The target is an HTH arsR-type domain-containing protein from Bacteria candidate phyla, possibly a single domain of it.

Target sequence: MKCTQKSDLESISNILTIVSQPNRLQIICLLNKGELCVCKITDALDLKQNLISHHLNLLKNIGLLNTRREGKNIFYSLDKATYKIFQKNIKNIFSL

Starting minibinder: SDEIDELKEAFKDFFKNLYEVAKELSGDDGDDDITEDDLIKFLKELFGDHADIFIEIFKKIVANS

Folding the sequences together gives this model.
Amino acid sequence: MKCTQKSDLESISNILTIVSQPNRLQIICLLNKGELCVCKITDALDLKQNLISHHLNLLKNIGLLNTRREGKNIFYSLDKATYKIFQKNIKNIFSL
Amino acid sequence: SDEIDELKEAFKDFFKNLYEVAKELSGDDGDDDITEDDLIKFLKELFGDHADIFIEIFKKIVANS
Repeated sequence: MKCTQKSDLESISNILTIVSQPNRLQIICLLNKGELCVCKITDALDLKQNLISHHLNLLKNIGLLNTRREGKNIFYSLDKATYKIFQKNIKNIFSL
Repeated sequence: SDEIDELKEAFKDFFKNLYEVAKELSGDDGDDDITEDDLIKFLKELFGDHADIFIEIFKKIVANS
């Protein structure tokens, strides 16, 4: 069920808050080039894997990431559909 | 309304955090400010083809200040 305009504003604000954290911005930057497993993200950012997994779960829970399982590995990628909805809502609110 | 004002503040906070991340990722150890063009470049790196909406919002917020 889709929410009203008030719910859309709250959802956008929440997404912005989650995305704006520096480590999560860095993760998004890495995933813009394609999917990566947790180990590759951990190596690129030089952070503990449990911290990276925490950030990935937060991004996935708000719908920004997809996962693909390949054997024992989980690959994360950006969810283009969710991003399109996010863009559409922003354009409507700011009359763009 | 108050929700739209909150959203504008959330975008301002987002751009402030983006600015700090861009400084860290530049690899420079200075306190030098980055330019608007540097921030726009970083938005394109973060979001690729999807950066335009963030660039438009950034310019709208800056142009209104």

All structures and changes in binding described here are computational predictions, not experimental observations.

The first round changes the binder's leucine 46 to serine and isoleucine 53 to tyrosine. Leu46, in helix 2, rests against the target's Leu25 and Cys29, and Ile53, in helix 3, against its Gln87, Ile90 and Lys91. The pair is predicted to bind worse, and the starting sequence remains the working design. The variant cannot be placed reliably on the target, so its contacts are unknown. Serine may give up useful hydrophobic surface, or tyrosine may be too bulky.

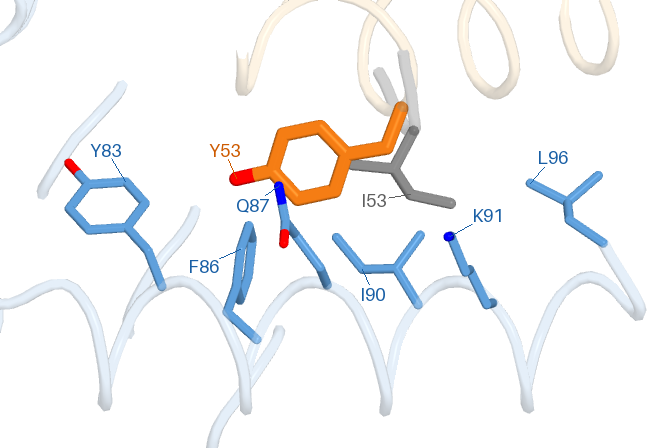
Isoleucine 53 to tyrosine near the target's Gln87, Ile90 and Lys91, with the old side chain in gray, the new one in orange and target residues in blue. Throughout, dashed lines are the polar contacts of just the one model drawn; the description keeps to bonds found in a majority of the models.

Round 2 takes leucine 7 to phenylalanine and isoleucine 53 to glutamine. Leu7, in helix 1, lies against the target's Ile12, Ile93 and Phe94, while Ile53 has the same partners as before. Predicted affinity falls, and neither substitution is kept. The modelled pose is again uncertain. A rigid ring might crowd the site at 7, and a polar amide might be a poor neighbor for the target's Ile90.

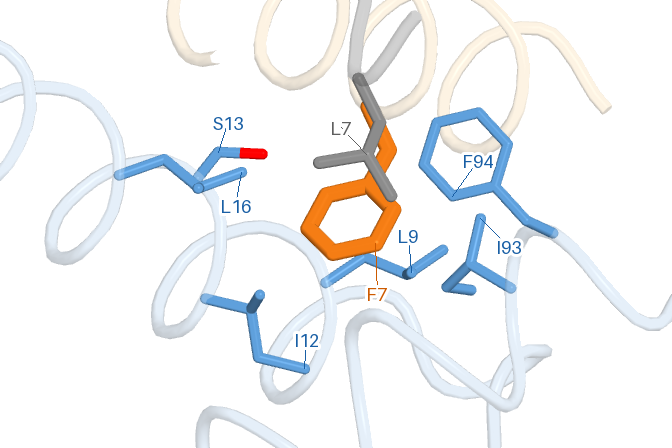
Leucine 7 to phenylalanine, with the target's Ile12, Ile93 and Phe94.

Next come valine 21 to alanine and glutamate 45 to arginine. Val21 touches the target's Pro22 and Leu25, and Glu45 forms a backbone hydrogen bond with its Asn32. The predicted effect is about neutral, so the working design stays. Ala21 only grazes Leu25, while Arg45 keeps the hydrogen bond, as a main-chain interaction can despite a reversal of charge. Unless the two effects cancel, neither original side chain seems to contribute much.

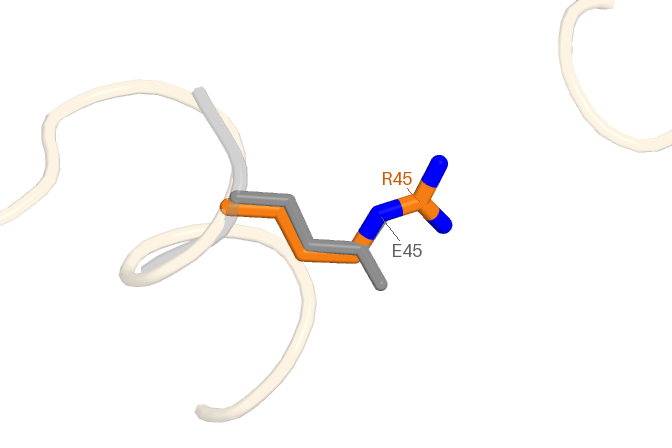
Glutamate 45 to arginine, with no target residue near enough to be drawn.

Round 4 pairs leucine 46 to isoleucine with histidine 50 to phenylalanine. Leu46 contacts the target's Leu25 and Cys29; His50 lies against its Tyr83 and shares a backbone hydrogen bond with it. The modelled interaction gets stronger, and both substitutions enter the working design. Ile46 keeps leucine's partners and adds the target's Ile28, while Phe50 meets Lys80 as well as Tyr83. Fuller hydrophobic coverage is a likely reason, though the gain cannot be assigned to either substitution alone.

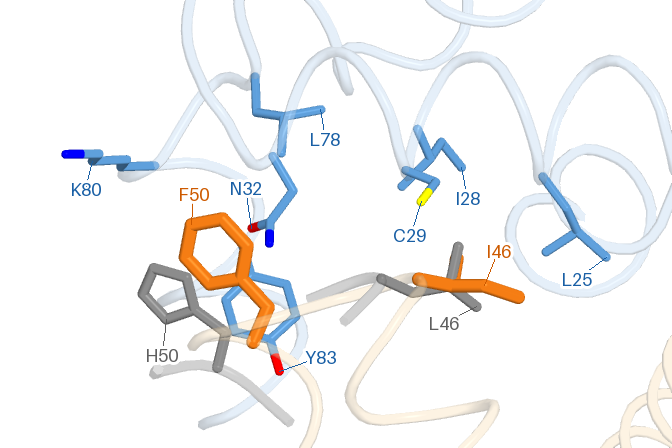
Leucine 46 to isoleucine and histidine 50 to phenylalanine, with the target's Leu25, Ile28, Cys29, Lys80 and Tyr83.

In round 5, the substitutions are leucine 18 to proline and isoleucine 46 to valine. Both old residues touch the target's Leu25, and Ile46 also reaches Ile28 and Cys29. Predicted affinity is essentially unchanged, and the pair is not adopted. Pro18 and Val46 each contact only Leu25, and the binder's Ile57 loses the target's Leu96. The contacts do not explain this tolerance, particularly as proline usually disrupts a helix.

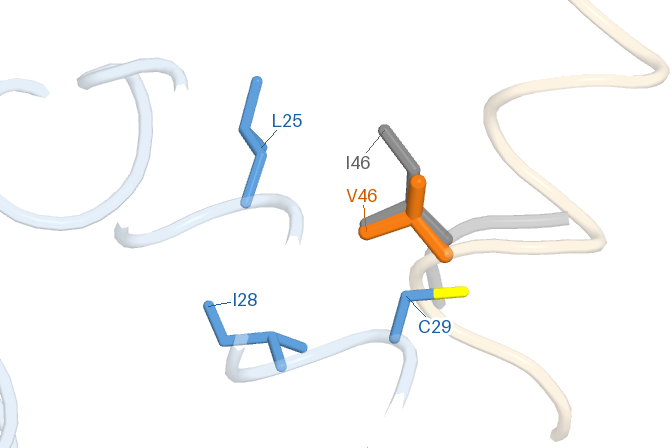
Isoleucine 46 to valine beside the target's Leu25, Ile28 and Cys29.

Round 6 changes glutamate 6 to methionine and phenylalanine 47 to serine. Glu6 has no consistent partner on the target, whereas Phe47, in helix 2, sits against its Leu25 and Ile28. The combination is predicted to destabilize the complex greatly and is dropped. Met6 finds no regular partner either, and Ser47 merely brushes the target's Asn32. Loss of the ring from a hydrophobic patch is the likelier cause, although it is not tested alone.

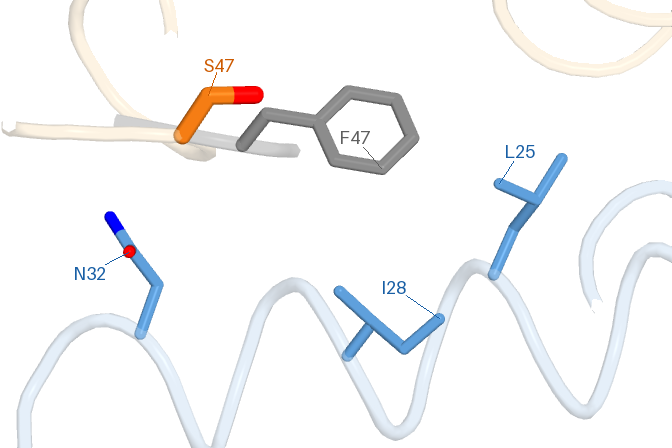
Phenylalanine 47 to serine, with the target's Leu25, Ile28 and Asn32.

Phenylalanine 14 to tyrosine and phenylalanine 47 to isoleucine make up round 7. Phe14, in helix 1, contacts the target's Leu16, Val19 and Ser20, and Phe47 covers its Leu25 and Ile28. This variant is predicted to bind much worse and is set aside. No dependable arrangement of the complex emerges. Tyrosine could bury an unpaired hydroxyl, and isoleucine, though hydrophobic, may lack the reach and flat face of a ring.

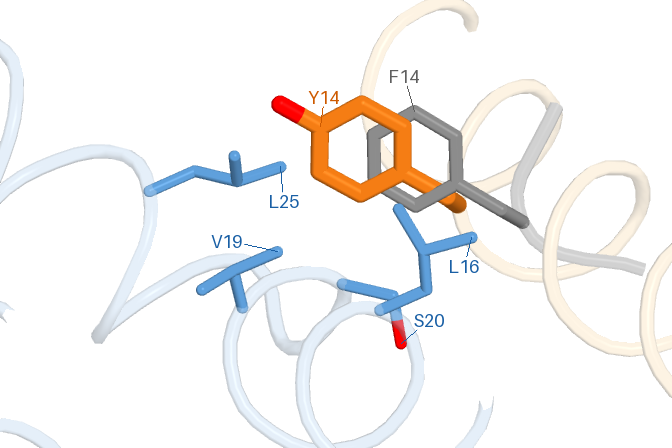
Phenylalanine 14 to tyrosine near the target's Leu16, Val19 and Ser20.

Round 8 combines leucine 18 to lysine with phenylalanine 50 to leucine. Leu18 touches the target's Leu25, and Phe50 its Lys80 and Tyr83. Predicted affinity falls steeply, so both old residues stay. With the pose in doubt, the reason is speculative: lysine would bring a charge to a nonpolar patch, and leucine would offer Tyr83 less surface than a ring does.

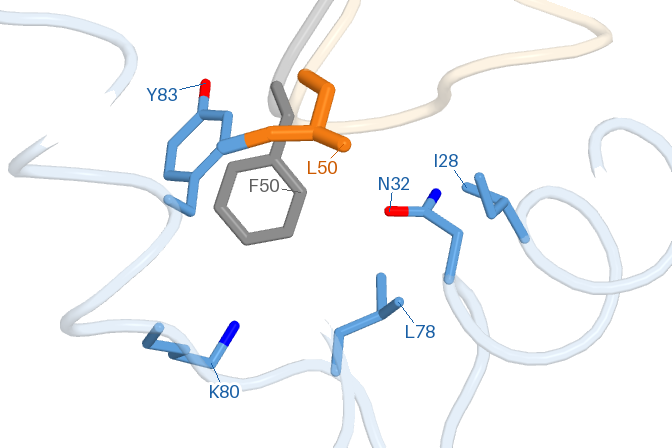
Phenylalanine 50 to leucine, with the target's Ile28, Leu78, Lys80 and Tyr83.

Round 9 makes a single substitution in helix 3, phenylalanine 54 to isoleucine. The old ring meets the target's Phe86. The predicted effect is negative, and Phe54 is retained. Ile54 makes no lasting contact with the target; elsewhere, the binder's Phe47 loses the target's Leu25, and Ile53 picks up Leu96. The shorter, branched side chain apparently cannot reach Phe86, and the gap may unsettle its neighbors.

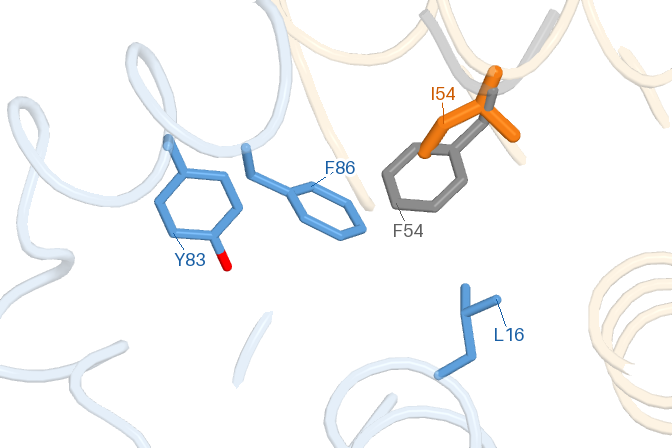
Phenylalanine 54 to isoleucine, with the target's Leu16, Tyr83 and Phe86.

Round 10 changes isoleucine 4 to arginine. Ile4, near the start of helix 1, has only a glancing contact with the target's Ile93. The substitution is predicted to stabilize the complex and joins the working design. Arg4 lies along the target's Phe94 and hydrogen-bonds to Ser95 and the backbone of Ile93. The binder's Glu6 also gains the target's Leu9, and Glu45 and Ile46 gain backbone bonds with Asn32, while a bond from Asn17 to Ser20 and the contact of Ile57 with Leu96 disappear. Arginine probably suits this edge because its long stem can cover a ring while its tip reaches polar groups.

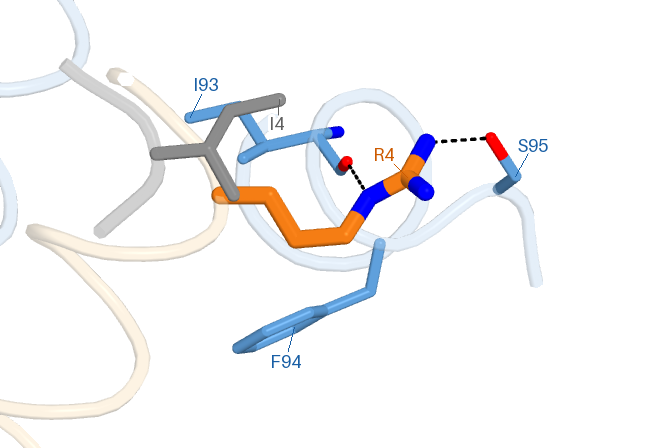
Isoleucine 4 to arginine beside the target's Ile93, Phe94 and Ser95.

Round 11 tries phenylalanine 14 to leucine with asparagine 17 to threonine. Phe14 now contacts the target's Leu16 and Val19, and Asn17 rests against its Ser20, hydrogen-bonding to the backbone there. The modelled interaction gets weaker, and the working design is unchanged. Leu14 touches Val19, Ser20 and Leu25 but leaves Leu16, which the binder's Ala10 now meets. Thr17 spreads over the target's Ser20, Gln21, Pro22 and Leu25 without the hydrogen bond, and the binder's Leu18 loses Leu25. The new contacts seem not to make up for those lost.

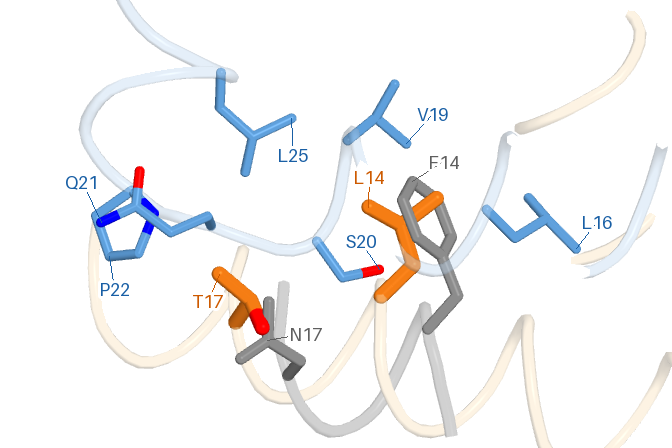
Phenylalanine 14 to leucine and asparagine 17 to threonine, with the target's Leu16, Val19, Ser20, Gln21, Pro22 and Leu25.

In round 12, the substitutions are glutamate 3 to proline and isoleucine 53 to valine. Glu3 lies against the target's Leu9 and Ile93, and Ile53 spans its Tyr83, Gln87, Ile90 and Lys91. The predicted effect is strongly negative, and both are discarded. Pro3 loses Ile93 and Val53 loses Tyr83. The binder's Arg4 also lets go of the target's Phe94 and Ser95, and Glu6 of Leu9. Despite some new contacts elsewhere, the pair appears to loosen both helix 1 and helix 3.

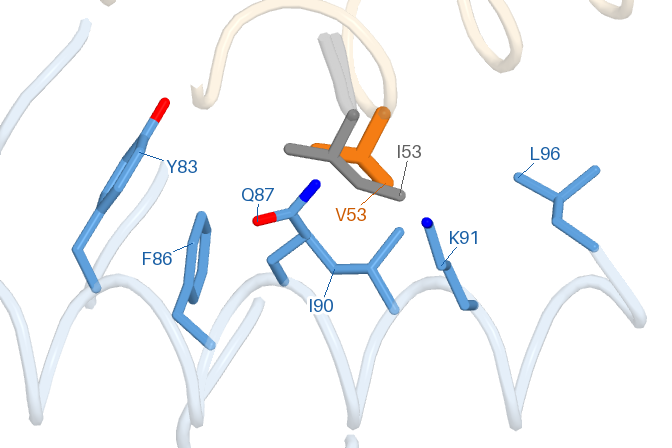
Isoleucine 53 to valine, with the target's Tyr83, Gln87, Ile90 and Lys91.

Round 13 tests glutamate 3 to proline alone, at the position that touches the target's Leu9 and Ile93. The variant is predicted to bind worse and is not kept. Pro3 again holds only Leu9, Arg4 again loses the target's Phe94 and Ser95, and Asn17 loses its bond to the Ser20 backbone. Proline may reshape the start of the helix and misplace the arginine. The decline is smaller than in round 12, suggesting that valine at 53 carries its own cost.

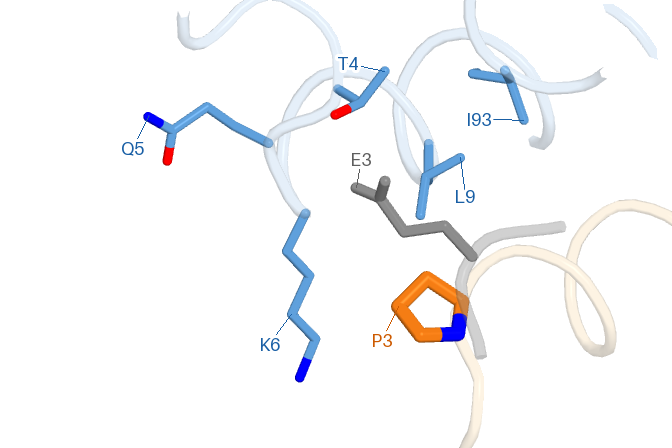
Glutamate 3 to proline near the target's Leu9 and Ile93.

Round 14 takes phenylalanine 14 to tryptophan and phenylalanine 54 to methionine. Phe14 sits against the target's Leu16 and Val19, and Phe54 against its Phe86. The modelled interaction gets far weaker, so both phenylalanines remain. The binder's position is too uncertain to read contacts from. Tryptophan may be too large at 14, and methionine, like isoleucine earlier, may be a poor stand-in for the ring at 54.

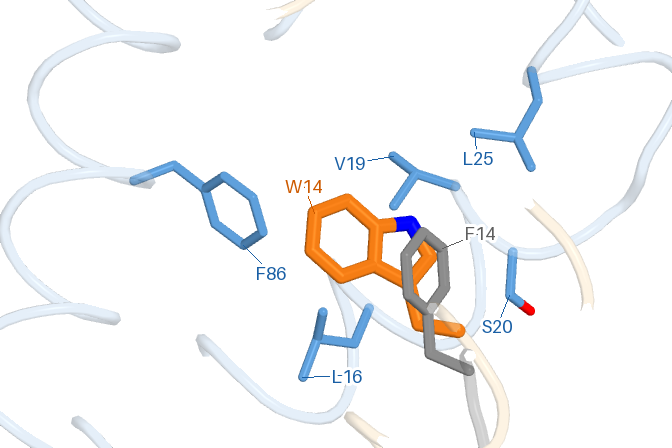
Phenylalanine 14 to tryptophan, with the target's Leu16, Val19, Ser20 and Leu25.

Round 15 pairs phenylalanine 11 to tryptophan with glutamate 45 to aspartate. Phe11 nestles among the target's Leu16, Ile90 and Phe94, and Glu45 has its backbone bond with Asn32. Predicted affinity falls sharply, and neither is carried forward. Asp45 preserves the bond, but Trp11 loses Phe94. The binder's Arg4 also parts from the target's Phe94 and Ser95, and Glu6 from Leu9. Since position 45 appeared to tolerate arginine, the main suspect is the larger ring displacing helix 1.

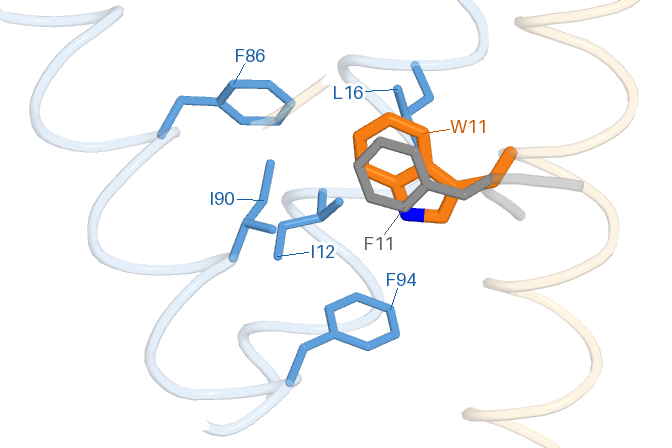
Phenylalanine 11 to tryptophan among the target's Leu16, Ile90 and Phe94.

Arginine 4 to lysine and phenylalanine 47 to arginine follow in round 16. Arg4 engages the target's Ile93, Phe94 and Ser95, while Phe47 covers its Leu25 and Ile28. The pair is predicted to destabilize the complex severely and is rejected. The model settles on no trustworthy binding mode. Lysine lacks arginine's broad hydrogen-bonding tip, but a charge in place of Phe47 may matter more, given the large predicted losses whenever that ring is replaced.

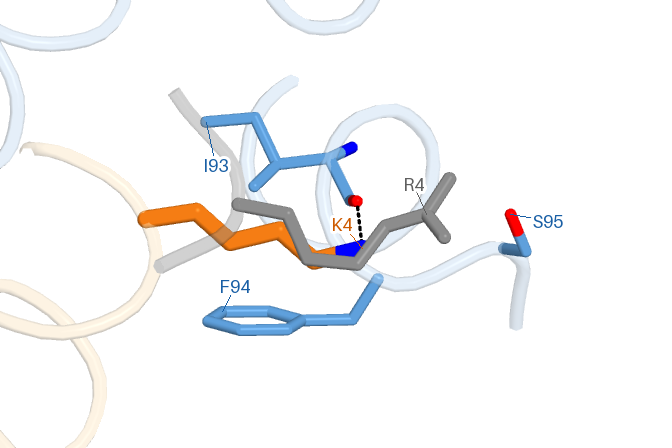
Arginine 4 to lysine, with the target's Ile93, Phe94 and Ser95.

Round 17 changes leucine 7 to valine and glutamate 45 to proline. Leu7 reaches the target's Leu9, Ile12, Ile93 and Phe94, and Glu45 still has its backbone bond with Asn32. The variant is predicted to bind far worse, leaving the working design as it is. Val7 retains only Leu9 and Phe94, and the binder's Arg4 loses its bond to the target's Ser95. Pro45 just skims Cys29 and Asn32, without the hydrogen bond. Valine probably underfills its site, and proline may distort helix 2.

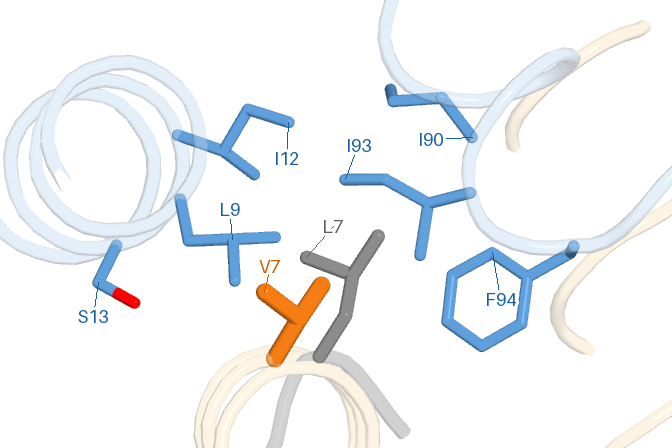
Leucine 7 to valine, with the target's Leu9, Ile12, Ile93 and Phe94.

Round 18 combines lysine 8 to isoleucine with aspartate 33 to glutamate. Lys8 leans on the target's Phe94, and Asp33, in a loop, has no regular contact with the target. Predicted affinity rises, and both substitutions are kept. Ile8 also lies against Phe94, Glu33 remains without a partner, and the binder's Arg4 loses its bond to the target's Ser95. The contacts alone do not explain the gain. Isoleucine may be a better nonpolar match for Phe94, but an indirect effect of the loop cannot be excluded.

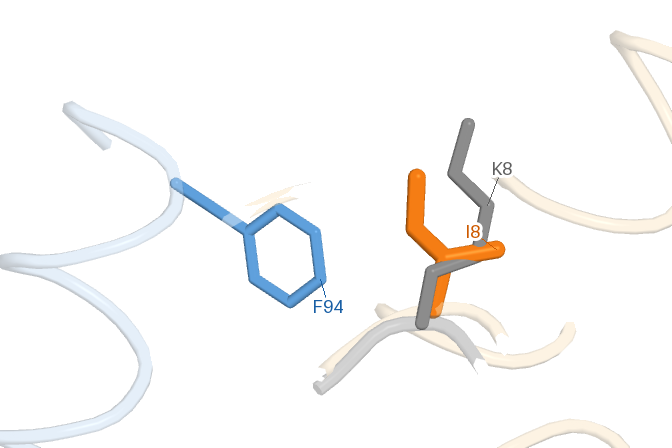
Lysine 8 to isoleucine beside the target's Phe94.

This is the best design overall. It differs from the start by Arg4, Ile8, Glu33, Ile46 and Phe50, and is predicted to bind much better, with a confidently modelled interface.

Final sequence: SDERDELIEAFKDFFKNLYEVAKELSGDDGDDEITEDDLIKFLKEIFGDFADIFIEIFKKIVANS

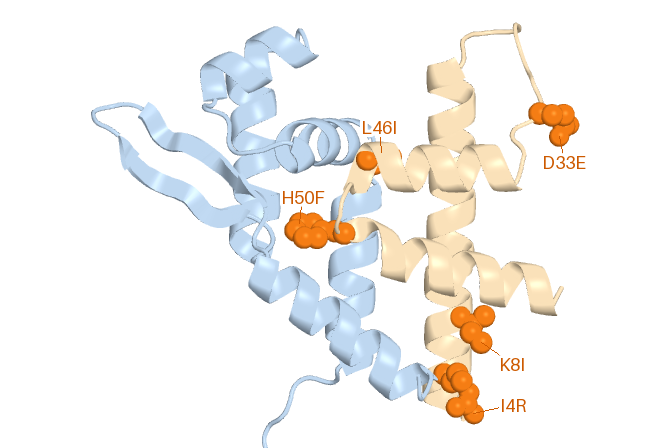
The whole final complex, with the target in pale blue, the binder in pale orange and the side chains that differ from the start as orange spheres.

For this target, the predictions favor a largely hydrophobic face with closely fitted side chains. In helix 1, Leu7, Ile8 and Phe11 cover the patch formed by the target's Leu9, Ile12, Ile90, Ile93 and Phe94, and Phe14 meets Leu16 and Val19. Arginine is favored over isoleucine at position 4, although only its contact with the target's Phe94 persists in the final model. Asn17 supplies a hydrogen bond to the target's Ser20 backbone.

In helix 2, the predictions favor an aliphatic residue at 46 and phenylalanine at 47 against the target's Leu25 and Ile28. In helix 3, they favor Phe50 beside the target's Tyr83, Ile53 across the stretch from Tyr83 to Lys91, and Phe54 against Phe86. Position 21 appears permissive, as does the charge at 45, where the interaction is through the backbone.

The predictions argue against proline at 3 and isoleucine at 54, each tested alone. Paired substitutions give less certain warnings against resizing the residues at 7, 11, 14 and 53, replacing the ring at 47, placing proline at 45, and putting polar or charged side chains against the target's Leu25.